Engineer: The target is the acyl carrier protein from Tsukamurella: MEESIREIVARHGRLTRAISEVAGGDDLYSLGLTSHAAVNVMLAIEDRFAIEFPDSDMSKNTFGTMDSIVATVHRLAG

The starting nanobody, numbered sequentially along its chain, is: QVQLQESGGGLVQAGGSLRLSCAASGNTSSIEIMGWYRQAPGKEREFVAAISRLGNTAYADSVKGRFTISRDNAKNTVYLQMNSLKPEDTAVYYCASGGGEYWGQGTQVTVSS

Analyst: Every structure and every verdict on binding here is computed, not measured.

Engineer: The first variant combines R53P and A58T in CDR2 with G99M in CDR3. The binder's Ala58 rests on target Leu43, while Arg53 only grazes target Asp47 and Gly99 skims target Arg14, His36 and Asn40. Is it predicted to bind more strongly?

Analyst: No, it appears to bind more weakly, and no reliable pose emerges. Proline may constrain CDR2, or either larger side chain may crowd the interface, but the three effects cannot be separated. The starting design remains the running best.

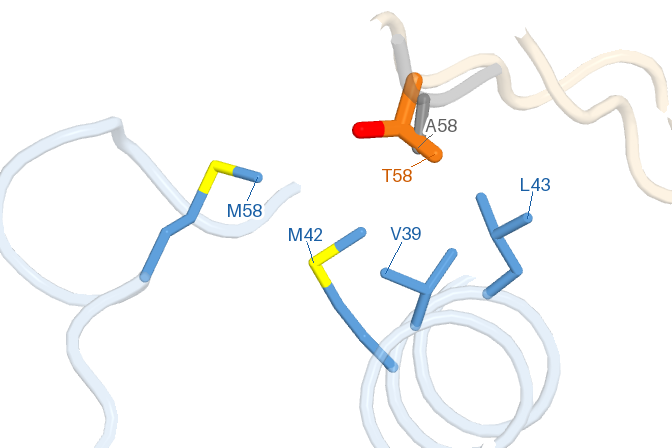
A58T beside target Val39, Met42, Leu43 and Met58, with the old side chain gray, the new one orange and target residues blue. Here and below, any dashes link polar atoms that lie close in one sampled model; a bond that most other predictions lack is treated as absent in the text.

Engineer: Next come R53L, L54H and G99R. Alongside the lightly engaged Arg53 and Gly99, the binder's Leu54 lies against target Asp47 and hydrogen-bonds to it through the backbone. Should this variant bind worse than the running best?

Analyst: Yes, it is predicted to bind worse, with no trustworthy placement on the target. An arginine near target Arg14 could be repelled, and histidine may fit poorly where Leu54 sits, though both are inferences.

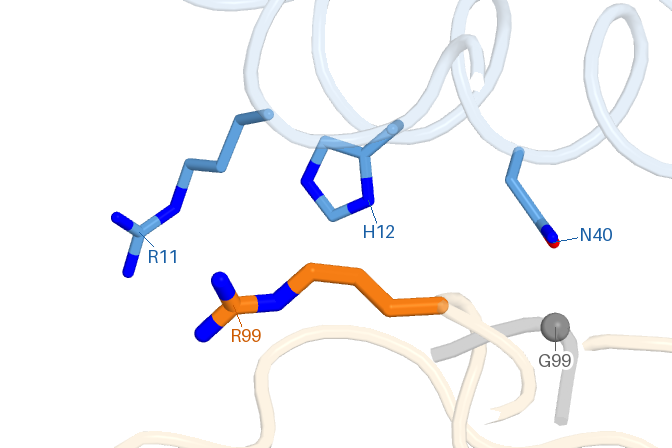
G99R with target Arg11, His12 and Asn40.

Engineer: Is it true that L54P alone, at that same contact with target Asp47, would leave binding unaffected?

Analyst: No, predicted binding drops sharply, and the complex cannot be modelled with confidence. Proline has no backbone NH to donate and restricts the loop's shape, so it probably disrupts the way CDR2 meets the target's carboxylate.

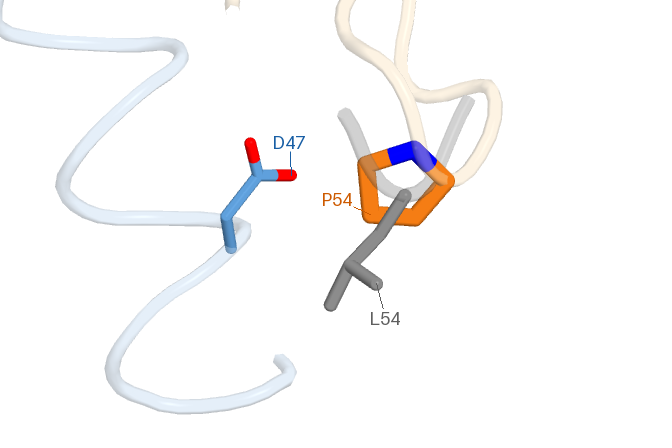
L54P with target Asp47.

Engineer: Take E32I and I33V in CDR1, with A58R. The binder's Glu32 forms a salt bridge with target Arg11 and both hydrogen-bonds to and leans on target His12. Ile33 lies against target Asn40 and Leu43, and Ala58 against Leu43. Briefly, how does binding change?

Analyst: The substitutions erode predicted binding and leave the pose uncertain. Isoleucine cannot make glutamate's polar contacts, valine shortens a packing side chain, and arginine adds bulk. Any of these could contribute.

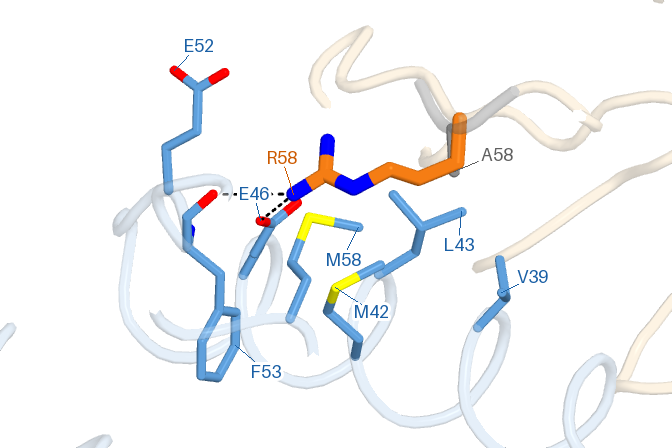
A58R with target Val39, Met42, Leu43, Glu46 and Met58.

Engineer: T57W replaces a CDR2 threonine that only brushes target Leu43. What is the predicted consequence for binding?

Analyst: None. Tryptophan also just brushes Leu43, so its ring seems to find little to cover. The binder's Gly99 gains a backbone hydrogen bond to target Arg14, while Glu32 stops packing against target His12. The substitution is not carried forward.

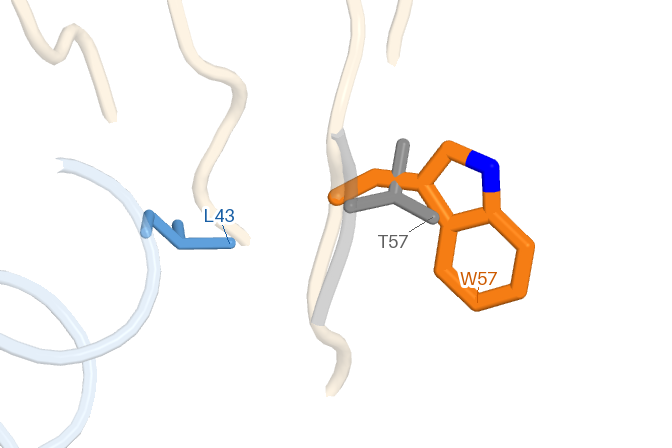
T57W with target Leu43.

Engineer: Now I51M, L54N and A58M, all in CDR2. Ile51 makes glancing contact with target Leu43, Ala58 sits against it, and Leu54 engages target Asp47. Is this variant predicted to bind more strongly?

Analyst: No, it looks weaker, and no dependable pose is available. Methionine might seem suited to the hydrophobic patch around Leu43, but any benefit could be masked by losing Leu54.

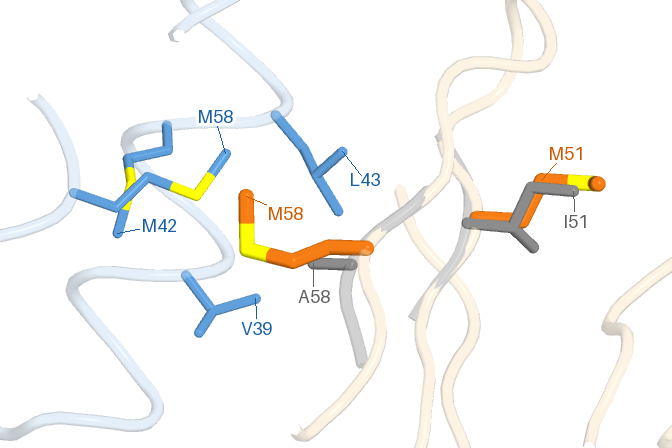
A58M and I51M with target Val39, Met42, Leu43 and Met58.

Engineer: Consider E32T, A58Q and G99D. Glu32 engages target Arg11 and His12, Ala58 meets target Leu43, and Gly99 lies at the fringe of target Arg14, His36 and Asn40. Should this one bind worse than the running best?

Analyst: Yes, the prediction is worse, and the binding arrangement is unresolved. Threonine cannot preserve the salt bridge, but this combination does not show which substitution is responsible.

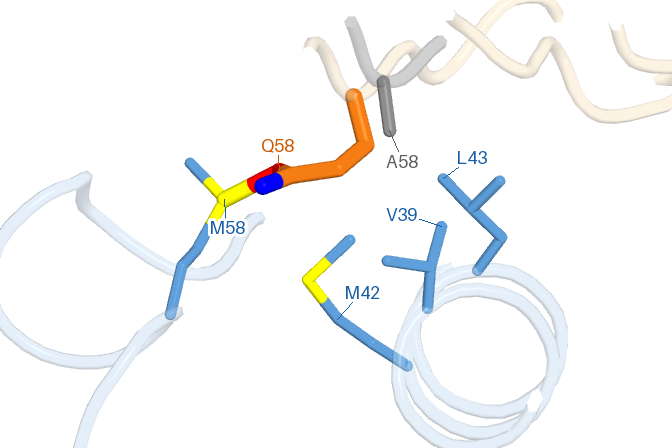
A58Q with target Val39, Met42, Leu43 and Met58.

Engineer: I51F, R53W and L54Y put three aromatics into CDR2. Ile51 grazes target Leu43, Arg53 grazes target Asp47, and Leu54 packs and bonds there. Would binding be unaffected?

Analyst: No, it is expected to fall steeply, with no credible pose. So much bulk may distort the loop or keep it from approaching Asp47. The starting design is still the running best.

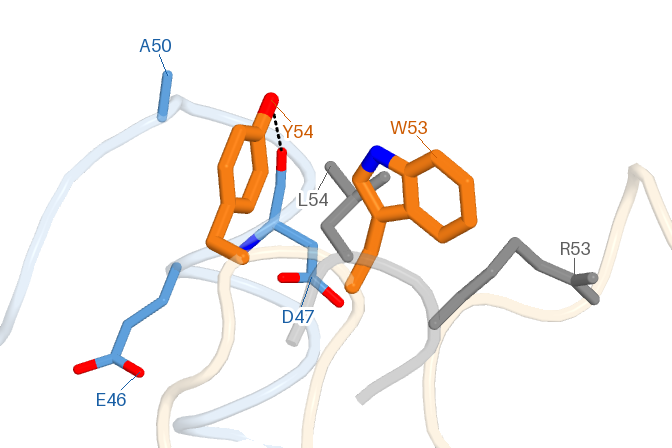
L54Y and R53W with target Glu46, Asp47 and Ala50.

Engineer: Then T57K, G99D and G100F. Thr57 brushes target Leu43, Gly99 skims target Arg14, His36 and Asn40, and Gly100, also in CDR3, has no consistent contact. What happens to binding?

Analyst: Predicted binding gets a boost, and this becomes the running best. Phe100 lies against target Arg14, His36 and Ala37, while Lys57 still only brushes Leu43 and Asp99 lightly contacts target Arg11, His12 and Arg14. The binder's Gly98 gains a backbone hydrogen bond to His12, though Glu32 loses its salt bridge and its packing on His12. The ring plausibly covers surface that glycine left bare, and aspartate complements the nearby arginines, but neither is tested alone.

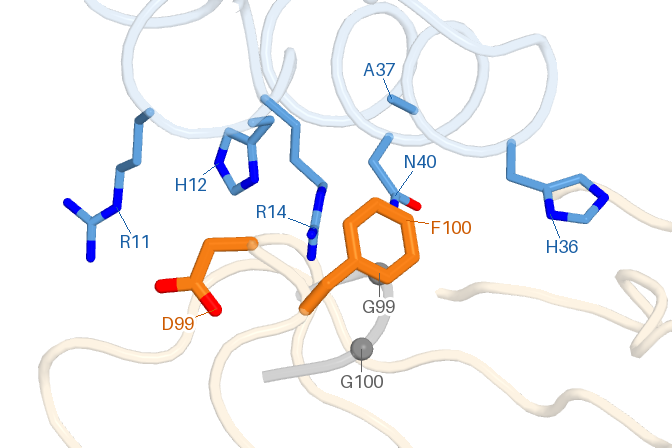
G100F and G99D with target Arg11, His12, Arg14, His36, Ala37 and Asn40.

Engineer: On that running best, G98N replaces a CDR3 glycine whose backbone hydrogen-bonds to target His12 and Asn40. A verdict on the predicted consequence?

Analyst: Improvement. Yet Asn98 makes no lasting target contact. Instead, the binder's Asp99 now hydrogen-bonds to and packs against His12, and framework Lys64 forms a salt bridge with target Asp55. Three other contacts go: binder Ile33 with target Ala44, binder Phe47 with target His36, and the binder's Arg53 backbone bond to target Asp47. The benefit is probably indirect, perhaps because a less flexible residue repositions CDR3. This is the new running best.

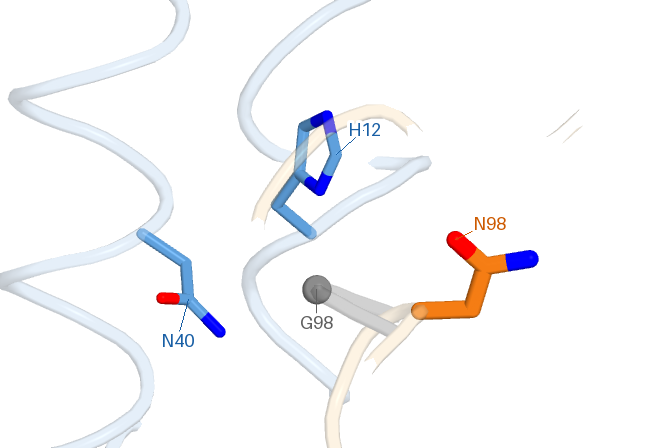
G98N with target His12 and Asn40.

Engineer: Next are I51L, K57F and D99T. Ile51 and Lys57 lie at the edge of target Leu43. Asp99 hydrogen-bonds to target His12 and Asn40, leans on His12, and makes a backbone bond to target Arg14. Is stronger binding predicted?

Analyst: No, it appears weaker. Leu51 and Phe57 stay marginal. Thr99 bonds to Asn40 and the His12 backbone and nestles against both, as well as target Arg14 and Ala37. The binder also gains contacts from Glu32 to target Arg11, Tyr37 to Asn40 and Phe47 to target His36. However, Phe100 comes away from Arg14 and Ala37. That loss, or removing a negative charge near the arginines, may outweigh the additions.

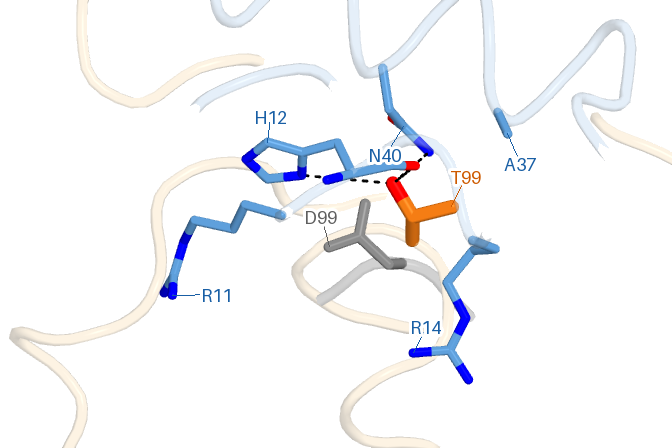
D99T with target Arg11, His12, Arg14, Ala37 and Asn40.

Engineer: What about I51V, L54V and F100Y? Ile51 grazes target Leu43, Leu54 packs and backbone-bonds to target Asp47, and Phe100 covers target Arg14, His36 and Ala37. Should this bind worse than the running best?

Analyst: Yes, far worse in the prediction. Val51 remains peripheral, Val54 touches Asp47 without the hydrogen bond, and Tyr100 keeps Arg14 and His36 but loses Ala37. The binder's Asn56 also stops packing against target Glu46, although Ala58 settles onto Leu43. These modest chemical changes may loosen both loops at once.

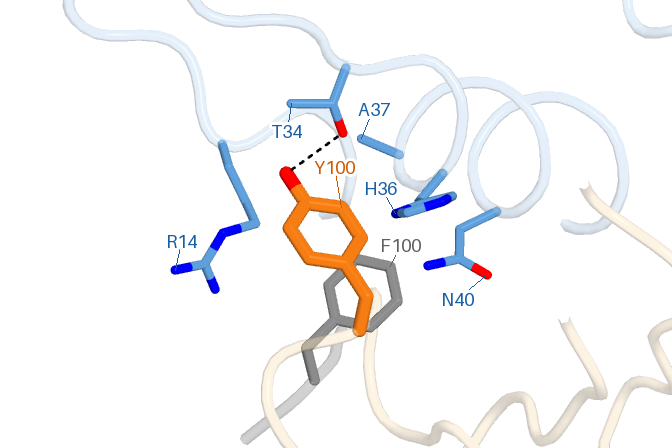
F100Y with target Arg14, Thr34, His36, Ala37 and Asn40.

Engineer: Now A50T, L54V and N56R in CDR2. The binder's Ala50 skims target Val39 and Leu43. Leu54 and Asn56 both hydrogen-bond to target Asp47, and Asn56 rests against target Glu46. Is it true that binding would be unaffected?

Analyst: No, a large drop is predicted, without a convincing pose. Arginine complements those acidic residues in charge, but may be too long to reproduce asparagine's hydrogen bond. The other two substitutions could equally be responsible.

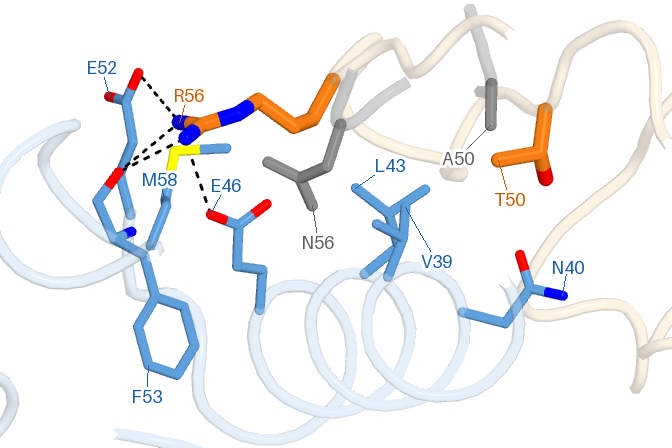
N56R and A50T with target Val39, Asn40, Leu43, Glu46 and Phe53.

Engineer: Take A50L, S52F and D99Y. The binder's Ala50 sits near target Val39 and Leu43, its Ser52 hydrogen-bonds to target Asp47, and Asp99 bonds to target His12, Arg14 and Asn40. Briefly, how does binding respond?

Analyst: Predicted binding erodes badly, and the binder's placement becomes unreliable. All three side chains grow, while Ser52's hydroxyl and Asp99's charge disappear. Crowding and lost polar contacts are both plausible causes.

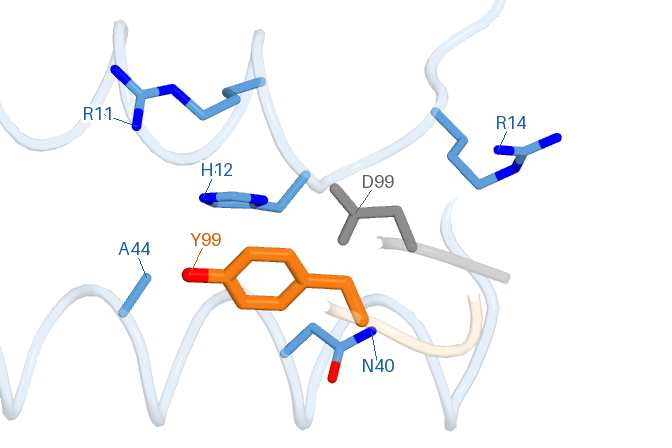
D99Y with target Arg11, His12, Arg14, Asn40 and Ala44.

Engineer: Consider E32D, R53G and A58K. In the running best, Glu32 has a salt bridge to target Arg11 and a hydrogen bond to target His12. Arg53 grazes target Asp47, and Ala58 only lightly meets target Val39, Met42, Leu43 and Met58. The predicted consequence?

Analyst: Improvement. Lys58 lies along all four hydrophobic residues, forms a salt bridge with target Glu46 and hydrogen-bonds to the backbone of target Phe53. Its hydrocarbon stem and charged tip seem to suit a greasy patch with a polar rim. Gly53 remains marginal, while Asp32 gives up both polar contacts and sits near the like-charged Asp47. Lysine is the likeliest source of the gain, though it is not isolated. All three carry forward in the running best.

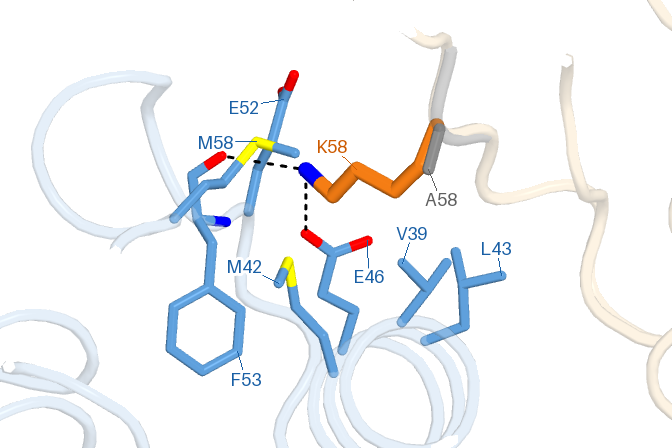
A58K with target Val39, Met42, Leu43, Glu46, Phe53 and Met58.

Engineer: I33V alone shortens the CDR1 side chain lying against target Asn40 and Leu43. Is this variant predicted to bind more strongly?

Analyst: No, it appears to bind much more weakly, and no well-supported pose remains. Valine is just one carbon smaller, which suggests that isoleucine's reach matters for a snug fit here.

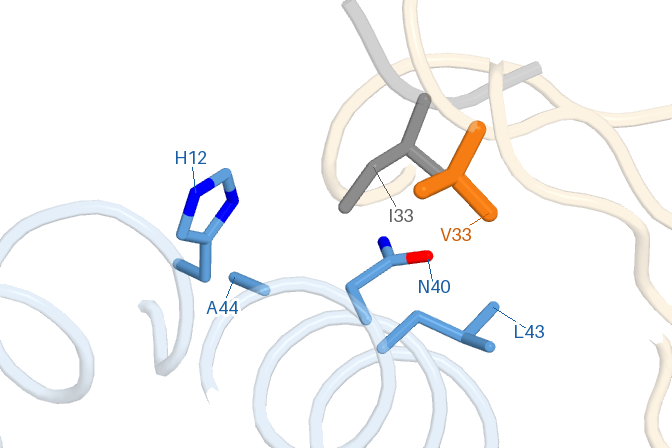
I33V with target His12, Asn40, Leu43 and Ala44.

Engineer: Which design comes out best overall?

Analyst: The one carrying E32D, R53G, T57K, A58K, G98N, G99D and G100F. It is predicted to bind far better than the start, with moderate confidence in the modelled interface. Its sequence is: QVQLQESGGGLVQAGGSLRLSCAASGNTSSIDIMGWYRQAPGKEREFVAAISGLGNKKYADSVKGRFTISRDNAKNTVYLQMNSLKPEDTAVYYCASNDFEYWGQGTQVTVSS

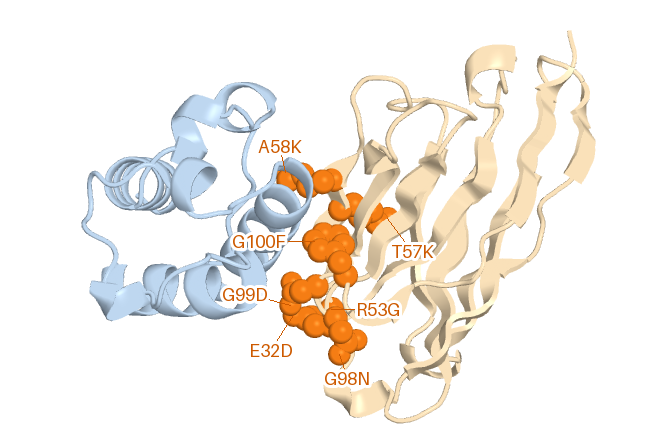
The final complex, with the target pale blue, the binder pale orange and side chains that differ from the start as orange spheres.

Engineer: What does this target want from a binder?

Analyst: The predictions favor Ile33 against target Asn40 and Leu43, and a CDR2 that holds target Asp47 through the small polar Ser52 and Asn56 and the backbone of Leu54. At binder position 58 they favor lysine, which crosses the hydrophobic patch to reach target Glu46. In CDR3 they favor Asn98 as apparent loop support, an acidic Asp99 bonding to target His12 and Asn40, and an aromatic Phe100 over target Arg14, His36 and Ala37. The framework adds Tyr37 and Phe47 around target His36 and Val39, and Lys64 opposite target Asp55.

They disfavor shortening Ile33 or putting proline at binder position 54, and every variant replacing Leu54 fares worse. Bulk at binder position 57 shows no benefit, and crowding the rest of CDR2 looks risky. Most of these preferences come from combined substitutions, so the evidence is firmest for keeping Ile33, adding Asn98 and avoiding Pro54.